User: The target is the leucine-responsive regulatory protein from Actinomycetota.

Target sequence: MDDSLRLDGLDRRIVARLERNARSSFATIGAEVGLSAPAVKRRVDRLVESGVITGFHAVLDPRALGPGVEVFVELYCSGRTSAVEIARIVSRHTEVQEAYTVTGDANALLRVRTTDTAHLERTLENLRSEPAVLQTKSSVVLSRLLPPAD

Starting minibinder: DAQYDAVARALREAGPRTRLAMLRVARRAVRRWAREHGESYSGPELEKLVRNYVHVFLLEVEEEQ

The two are predicted to dock like this:
Amino acid sequence: MDDSLRLDGLDRRIVARLERNARSSFATIGAEVGLSAPAVKRRVDRLVESGVITGFHAVLDPRALGPGVEVFVELYCSGRTSAVEIARIVSRHTEVQEAYTVTGDANALLRVRTTDTAHLERTLENLRSEPAVLQTKSSVVLSRLLPPAD
Amino acid sequence: DAQYDAVARALREAGPRTRLAMLRVARRAVRRWAREHGESYSGPELEKLVRNYVHVFLLEVEEEQ
């Protein structure tokens, strides 16, 4: 873990307020944390520049995104394929929304979203074409049982 | 992957010091590579590739240390 990504106490308080309401003004946040608006701005700018704040995003109802196919894909990789090597392999496949190394027999678990099953088939073929990928196992999402985390 | 290798080379040569600078360098590199290889990306596709490649680059740099 890069220590430059750790939050100091004021940065932590600023982030907490932005997490509750990303549209809070720097003046409002400043009044709450004891800083001027320009001081808050400088801290937020540094957090964005460093990647502590990776972005600002709307939280959407998934139904507004339209139909699609969501799949969890396990990757089984050759030999001593490292986590960084797996990250490189999956990074070019933009259908992969999230990717994780996991315990168990699989080397990685991916969350994949495609527009339809033909697109899913192509995505799986492309993943299997990677030299280090020996096998994939797919579990198509039928329904979501709990609401997504905020 | 030849595209990622081109991006990683651009990042090492430019030596950006901030995440936003890395994203700008990577975006330029992906666009150049796409022109040279006859590929095109939608805006969202491009931004996802750029974010992915910068992330992988940083993982590689961290592993080397």
């Amino acid at each position: 873990m890069d220590d430059s990504l750790r939050l100091d106490g004021l940065d932590r308080r600023i982030v907490a307020r932005l997490e509750r309401n990303a549209r809070s003004s720097f003046a409002t946040i400043g009044a709450e944390v004891g800083l001027s608006a320009p001081a808050v701005k400088r801290r937020v700018d540094r957090l964005v520049e460093s990647g502590v704040i990776t972005g600002f995003h709307a939280v959407l109802d998934p139904r507004a995104l339209g139909p699609g196919v969501e799949v969890f894909v396990e990757l089984y990789c050759s030999g001593r394929t490292s986590a960084v090597e797996i990250a490189r392999i999956v990074s070019r496949h933009t259908e992969v929304q999230e990717a994780y190394t996991v315990t168990g027999d699989a080397n990685a678990l991916l969350r994949v979203r495609t527009t339809d099953t033909a697109h899913l088939e192509r995505t799986l073929e492309n993943l299997r074409s990677e030299p280090a990928v020996l096998q994939t196992k797919s579990s198509v999402v039928l329904s979501r049982l709990l609401p997504p985390a905020d | 992957d030849a595209q990622y290798d081109a991006v990683a080379r651009a990042l090492r040569e430019a030596g950006p010091r901030t995440r936003l600078a890395m994203l700008r360098v990577a975006r330029r590199a992906v666009r150049r590579w796409a022109r040279e290889h006859g590929e095109s990306y939608s805006g969202p596709e491009l931004e996802k590739l750029v974010r992915n490649y910068v992330h992988v680059f940083l993982l590689e740099v961290e592993e080397e240390q």

Advisor: The structures and binding outcomes here are all computed, and would take experiments to confirm.

User: The first variant is Asp5Phe + Leu20Asn + Asn52Ser. In the binder, Asp5 has no steady contact, Leu20 rests against target Val48 and Glu49, and Asn52 touches target Ser91 and hydrogen-bonds to its backbone. Does binding survive these swaps intact?

Advisor: No, it is predicted to weaken sharply, with no reliable bound structure. Losing a hydrophobic contact at 20 or hydrogen-bonding reach at 52 could be responsible, but the swaps cannot be separated. The starting design remains the parent, the best so far, on which variants are built.

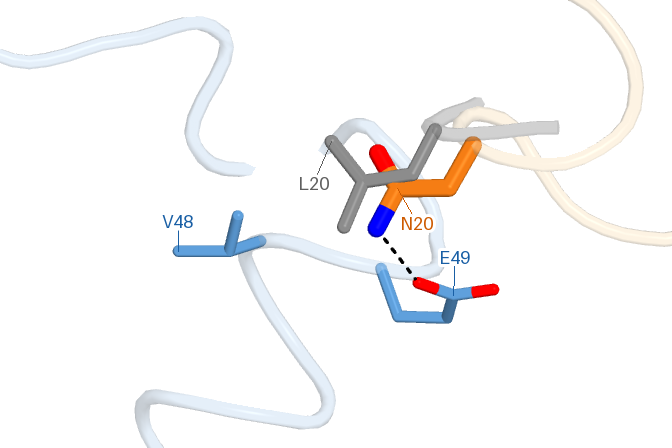
Leu20Asn beside target Val48 and Glu49, with the old side chain gray, the new one orange and target residues blue. Throughout, dashed lines are the polar contacts of just the one model drawn; a bond that most other predictions lack is treated as absent in the text.

User: Binder Arg19 lies against target Gly51 and Thr54, hydrogen-bonds to the Thr54 backbone, and pairs backbone to backbone with Glu49. Is binding stronger or weaker with Arg19Tyr?

Advisor: Stronger, in the prediction. Tyr19 loses the Thr54 hydrogen bond, keeps the other contacts and adds target Ser50, while binder Leu20 gains its own backbone bond to Glu49. The flat ring probably fits well over the end of this target helix, helping the backbones pair. This variant becomes the parent.

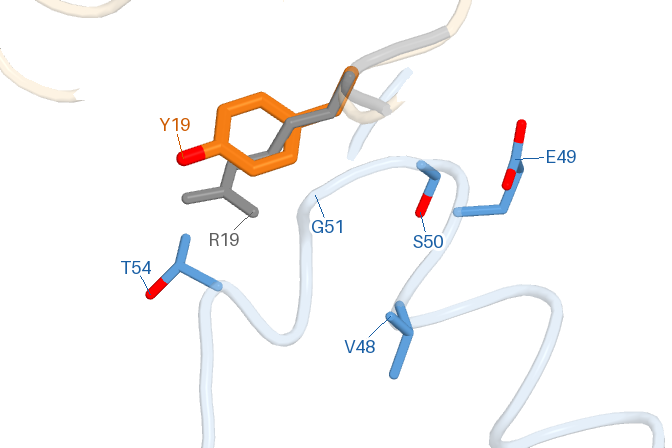
Arg19Tyr with target Glu49, Ser50, Gly51 and Thr54.

User: Tyr53, in the binder's third helix, leans on target Ser91 and Arg92. Suppose Tyr53Gln were present. Would this be a poorer binder?

Advisor: Yes, a much poorer one is expected, and it cannot be placed on the target with confidence. Flexible, polar glutamine likely cannot replace the ring's broad packing surface. Tyr53 stays.

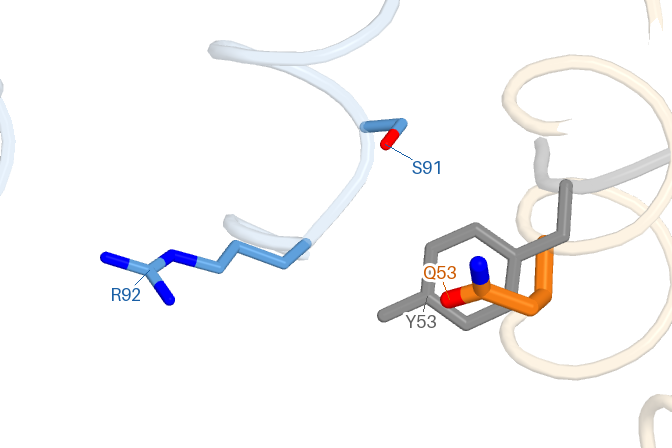
Tyr53Gln laid onto the parent's pose, near target Ser91 and Arg92.

User: Binder Tyr19 covers target Ser50, Gly51 and Thr54. Binder Lys48 touches target Thr94 and hydrogen-bonds to the backbone of Val96 and Gln97, while binder Glu63 meets target Val84. Is Tyr19Phe + Lys48Leu + Glu63Ile worse at binding than the parent?

Advisor: Yes, it is predicted to be far worse, with no trustworthy pose, and is dropped. Leucine cannot make lysine's side-chain hydrogen bonds, a plausible cause, though either other swap could contribute.

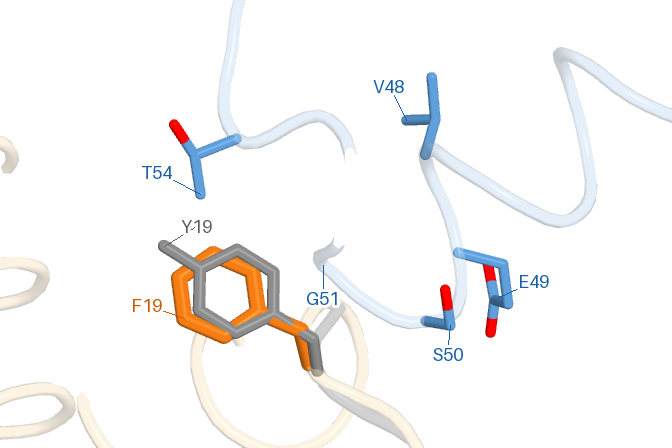
Tyr19Phe laid onto the parent's pose, near target Glu49, Ser50, Gly51 and Thr54.

User: Thr18, in the loop before the binder's second helix, touches and hydrogen-bonds to target Glu49. Does Thr18Ser strengthen or weaken the complex?

Advisor: Neither, as modelled. Ser18 keeps both contacts, suggesting that threonine's methyl group is dispensable. The parent keeps Thr18.

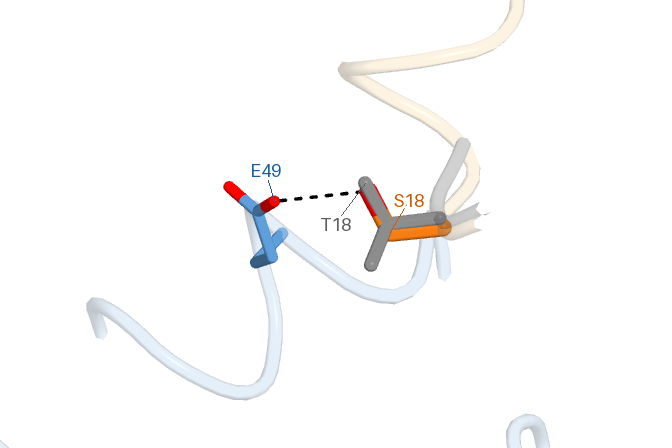
Thr18Ser next to target Glu49.

User: Could you tell me whether Thr18Ile, at that same contact with target Glu49, is likely to hurt the interaction?

Advisor: Yes, it is predicted to hurt badly, leaving no dependable pose. Isoleucine is branched like threonine but larger and without a hydroxyl. Since serine is tolerated, a small hydrogen-bond donor seems to be what counts. The swap is discarded.

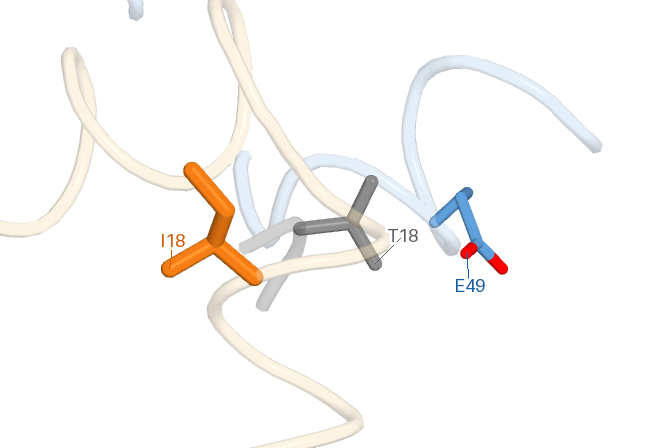
Thr18Ile laid onto the parent's pose, next to target Glu49.

User: Binder Tyr19 sits over the target's Gly51 patch, binder Arg24 grazes target Glu49, and binder Arg51 has no steady contact. Does binding survive Tyr19Ser + Arg24His + Arg51Gln intact?

Advisor: No, computed binding falls steeply, and no convincing complex emerges. Removing the ring at 19 may strip away useful packing, but its effect is not isolated. The parent stands.

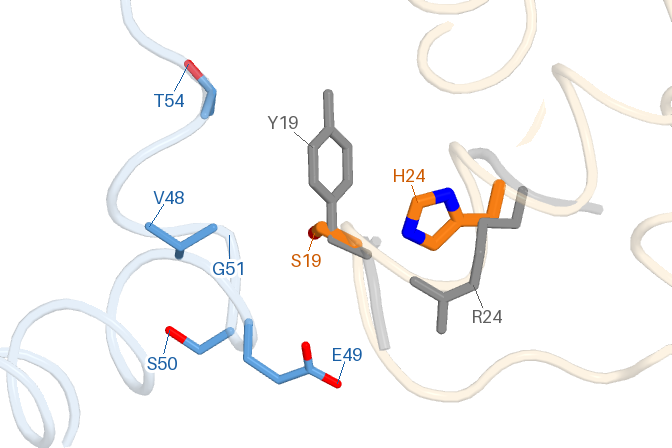
Tyr19Ser and Arg24His with target Glu49, Ser50, Gly51 and Thr54.

User: Tyr53Phe changes the binder ring that lies against target Ser91 and Arg92. Which word fits its binding, stronger or weaker?

Advisor: Neither; the prediction is about equal. Phe53 touches the same residues. Set beside the glutamine result, this suggests that the ring matters and its hydroxyl does not. Tyr53 is retained.

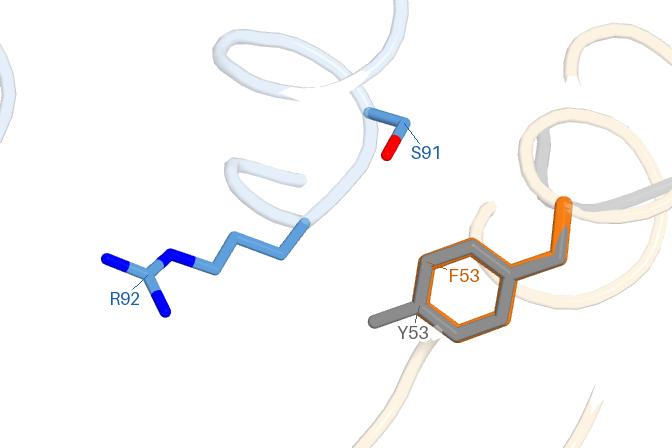
Tyr53Phe against target Ser91 and Arg92.

User: Binder Gly15, in a loop, and Gly43, in the third helix, have no steady contacts, while Glu63 touches target Val84. Would Gly15Arg + Gly43Glu + Glu63Ala make a poorer binder?

Advisor: No, it is expected to be about as good. Arg15 and Glu43 do not engage the target, and Ala63 only brushes Val84, so that contact appears to be minor. None is carried forward.

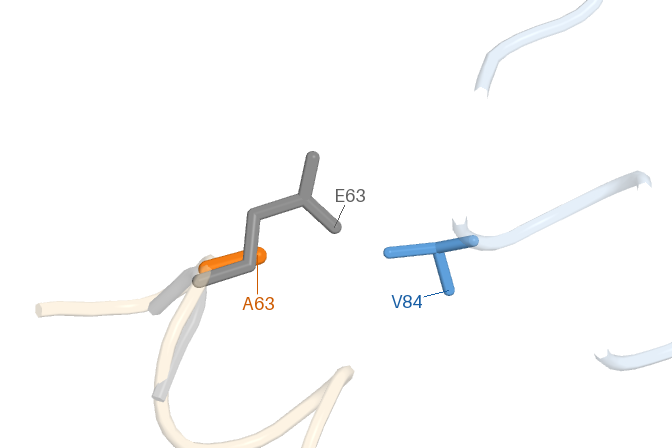
Glu63Ala near target Val84.

User: Binder Asp1 forms a salt bridge with target Arg92, Leu20 contacts target Val48 and Glu49, and Leu49 contacts target Arg92 and Thr94. Is Asp1Asn + Leu20Ala + Leu49Ala worse at binding than the parent?

Advisor: Yes, it is modelled as worse and is set aside. Ala20 keeps its Glu49 contacts but loses Val48, and Ala49 scarcely reaches Thr94. Asn1 touches target Arg92 and hydrogen-bonds to Ser91 and the Arg88 backbone, and binder Gln3, Glu39 and Tyr41 also pick up Arg92. These largely polar additions probably cannot repay the lost leucine packing, though no swap is tested alone.

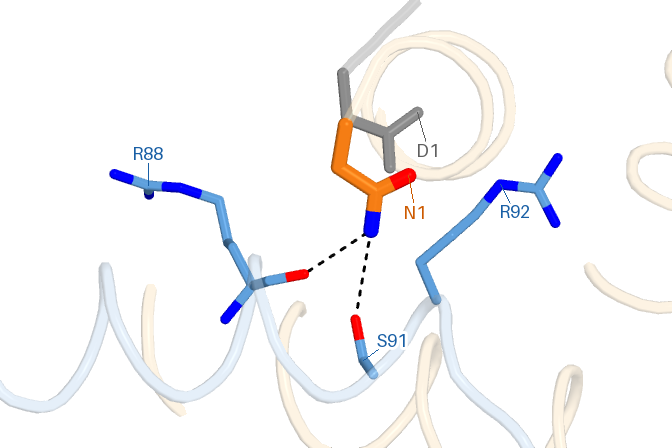
Asp1Asn with target Arg88, Ser91 and Arg92.

User: Asp1Ser alone replaces that salt-bridge partner of target Arg92, at the binder's amino terminus. Does it strengthen or weaken the complex?

Advisor: It strengthens the predicted complex. Ser1 hardly touches Arg92, so the contacts do not explain the gain, although salt bridges at exposed chain ends are often worth little. The parent now carries Ser1 and Tyr19.

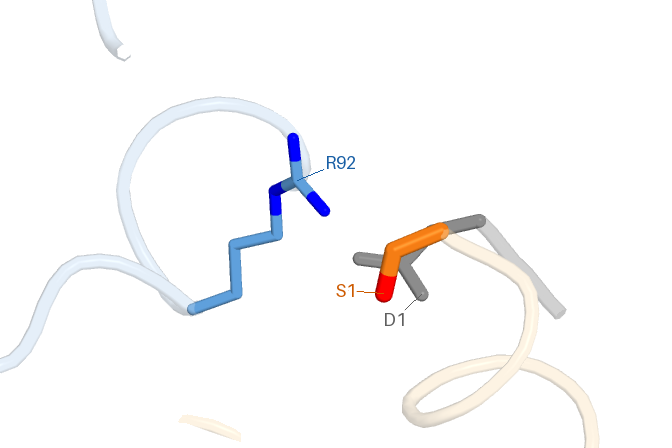
Asp1Ser beside target Arg92.

User: Val50, in the binder's third helix, makes no lasting target contact. Is Val50Ala likely to hurt the interaction?

Advisor: No, predicted binding stays about the same. Ala50 is also off the interface, which may be why a smaller side chain is tolerated. The parent is unchanged.

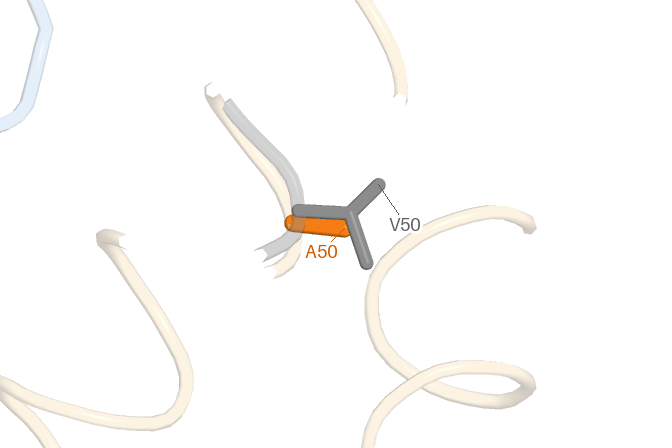
Val50Ala, with no target residue close enough to draw.

User: His55, in the same helix, also lacks a steady contact. Does binding survive His55Phe intact?

Advisor: No, it is computed to weaken. Phe55 makes no steady contact either, so the interface offers no explanation. His55 stays.

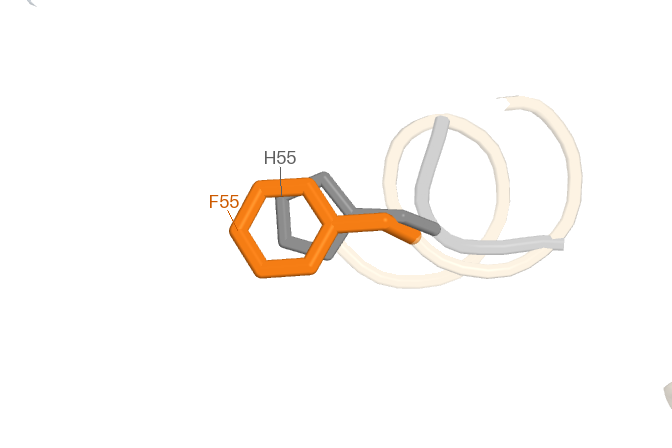
His55Phe, with no target residue in drawing range.

User: Binder Thr18 hydrogen-bonds to target Glu49. In the binder's third helix, Glu45 grazes target Thr94, while Lys48 lies against target Thr94 and Gln97 and bonds to the backbone of Val96 and Gln97. Is binding stronger or weaker with Thr18Asp + Glu45Arg + Lys48Tyr?

Advisor: Far weaker, by prediction, with no reliable placement on the target. Aspartate would put a negative charge beside target Glu49, and tyrosine lacks the flexible, charged tip that lysine offers the target backbone. Either could matter, as could Arg45, so the cause stays open. The parent is kept.

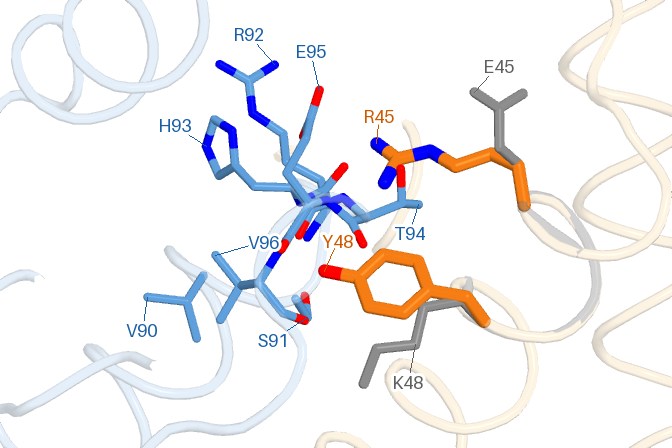
Lys48Tyr and Glu45Arg laid onto the parent's pose, near the target stretch from Val90 to Val96.

User: Binder Gln3 in the first helix, Glu39 in a loop and Glu62 in the third helix have no regular target partners. Suppose Gln3Glu + Glu39Leu + Glu62Ala were present. Would this be a poorer binder?

Advisor: No, it is modelled as about as good as before. The new residues find no partners either, consistent with the lack of effect, and are not adopted.

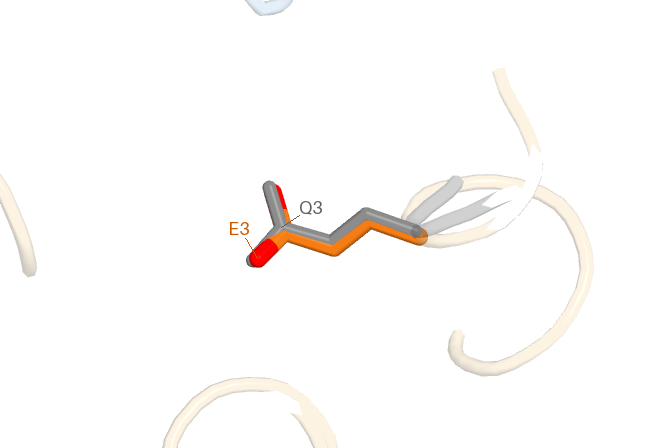
Gln3Glu, with no target residue near enough to show.

User: Like Gln3 and Val50, Leu58 in the binder's third helix has no lasting contact with the target. Is Gln3Glu + Val50Ala + Leu58Gln worse at binding than the parent?

Advisor: No, it is predicted to be better, and becomes the parent with all three swaps. None of the new residues steadily touches the target, but binder Arg51 gains a hydrogen bond to the backbone of target Thr54, perhaps through a small shift in how the helix sits. Val50Ala is neutral alone and Gln3Glu appears in a neutral variant, but that cannot distinguish an effect of Leu58Gln from one of the combination.

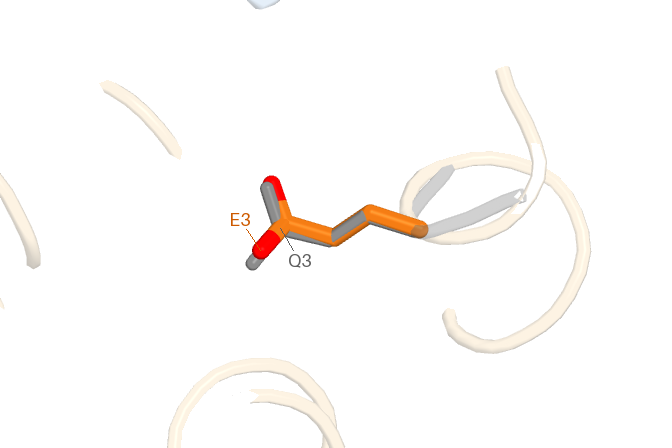
Gln3Glu in this variant, with no target residue within drawing distance.

User: Binder Tyr19 covers target Ser50 and Gly51, Leu20 rests on target Val48 and Glu49, and both make backbone bonds to Glu49. Binder Leu49 meets target Arg92 and Thr94. Does Tyr19Asp + Leu20Ser + Leu49Ala strengthen or weaken the complex?

Advisor: It is expected to weaken it greatly, and no credible bound structure results. Three large side chains shrink at once, probably removing packing from both target patches, and Asp19 brings a negative charge near target Glu49. The share of each swap is unknown, and none is kept.

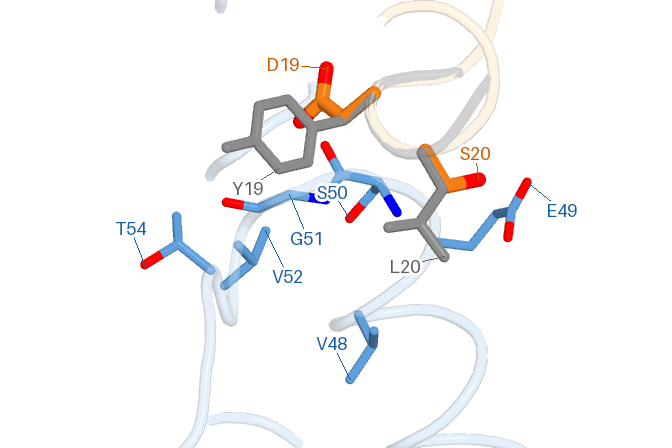
Tyr19Asp and Leu20Ser laid onto the parent's pose, near target Val48, Glu49, Ser50 and Gly51.

User: Which design is best overall?

Advisor: The one carrying Asp1Ser + Gln3Glu + Arg19Tyr + Val50Ala + Leu58Gln. It is predicted to bind far better than the starting design, with a confidently modelled interface.

Final sequence: SAEYDAVARALREAGPRTYLAMLRVARRAVRRWAREHGESYSGPELEKLARNYVHVFQLEVEEEQ

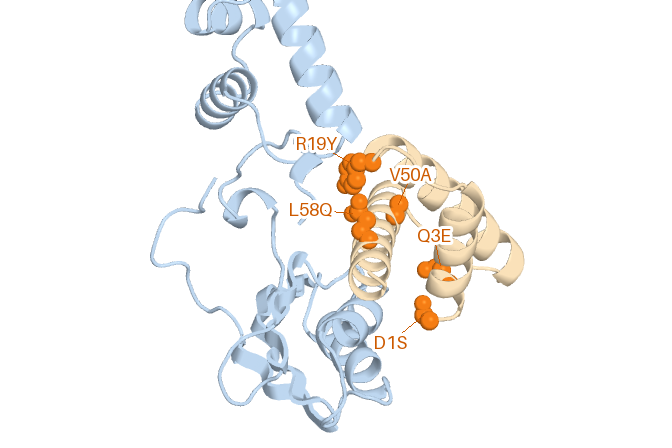
The whole final complex, with the target pale blue, the binder pale orange and side chains that differ from the start as orange spheres.

User: What does this target want from a binder?

Advisor: The predictions favor covering two patches. At target Val48 to Gly51, they favor a small hydroxyl side chain, threonine or serine, at binder position 18 to bond with Glu49. Tyrosine at 19 and leucine at 20 supply packing while their backbones pair with that same glutamate, and binder Arg51 reaches the nearby backbone of target Thr54.

The other patch, target Val84 to Val96, is met mainly by the binder's third helix. Here the predictions favor an aromatic ring at 53, either tyrosine or phenylalanine, against target Ser91 and Arg92. They also support keeping binder Lys48 and Asn52 for hydrogen bonds to the target backbone and Leu49 for packing, although that evidence comes from combined swaps. Binder Tyr4 and Val56 lie against target Arg88, and binder Asp5 and Glu60 form salt bridges with it, but none is tested alone. Serine is preferred to aspartate at position 1, and position 63 appears to tolerate alanine.

The clearest things to avoid are isoleucine at 18, glutamine at 53 and phenylalanine at 55, each of which lowers predicted binding by itself. Combinations that put small or short polar side chains at 19, 20 or 49, or that replace Lys48, also fare poorly, and extra polar contacts do not appear to make up for lost packing.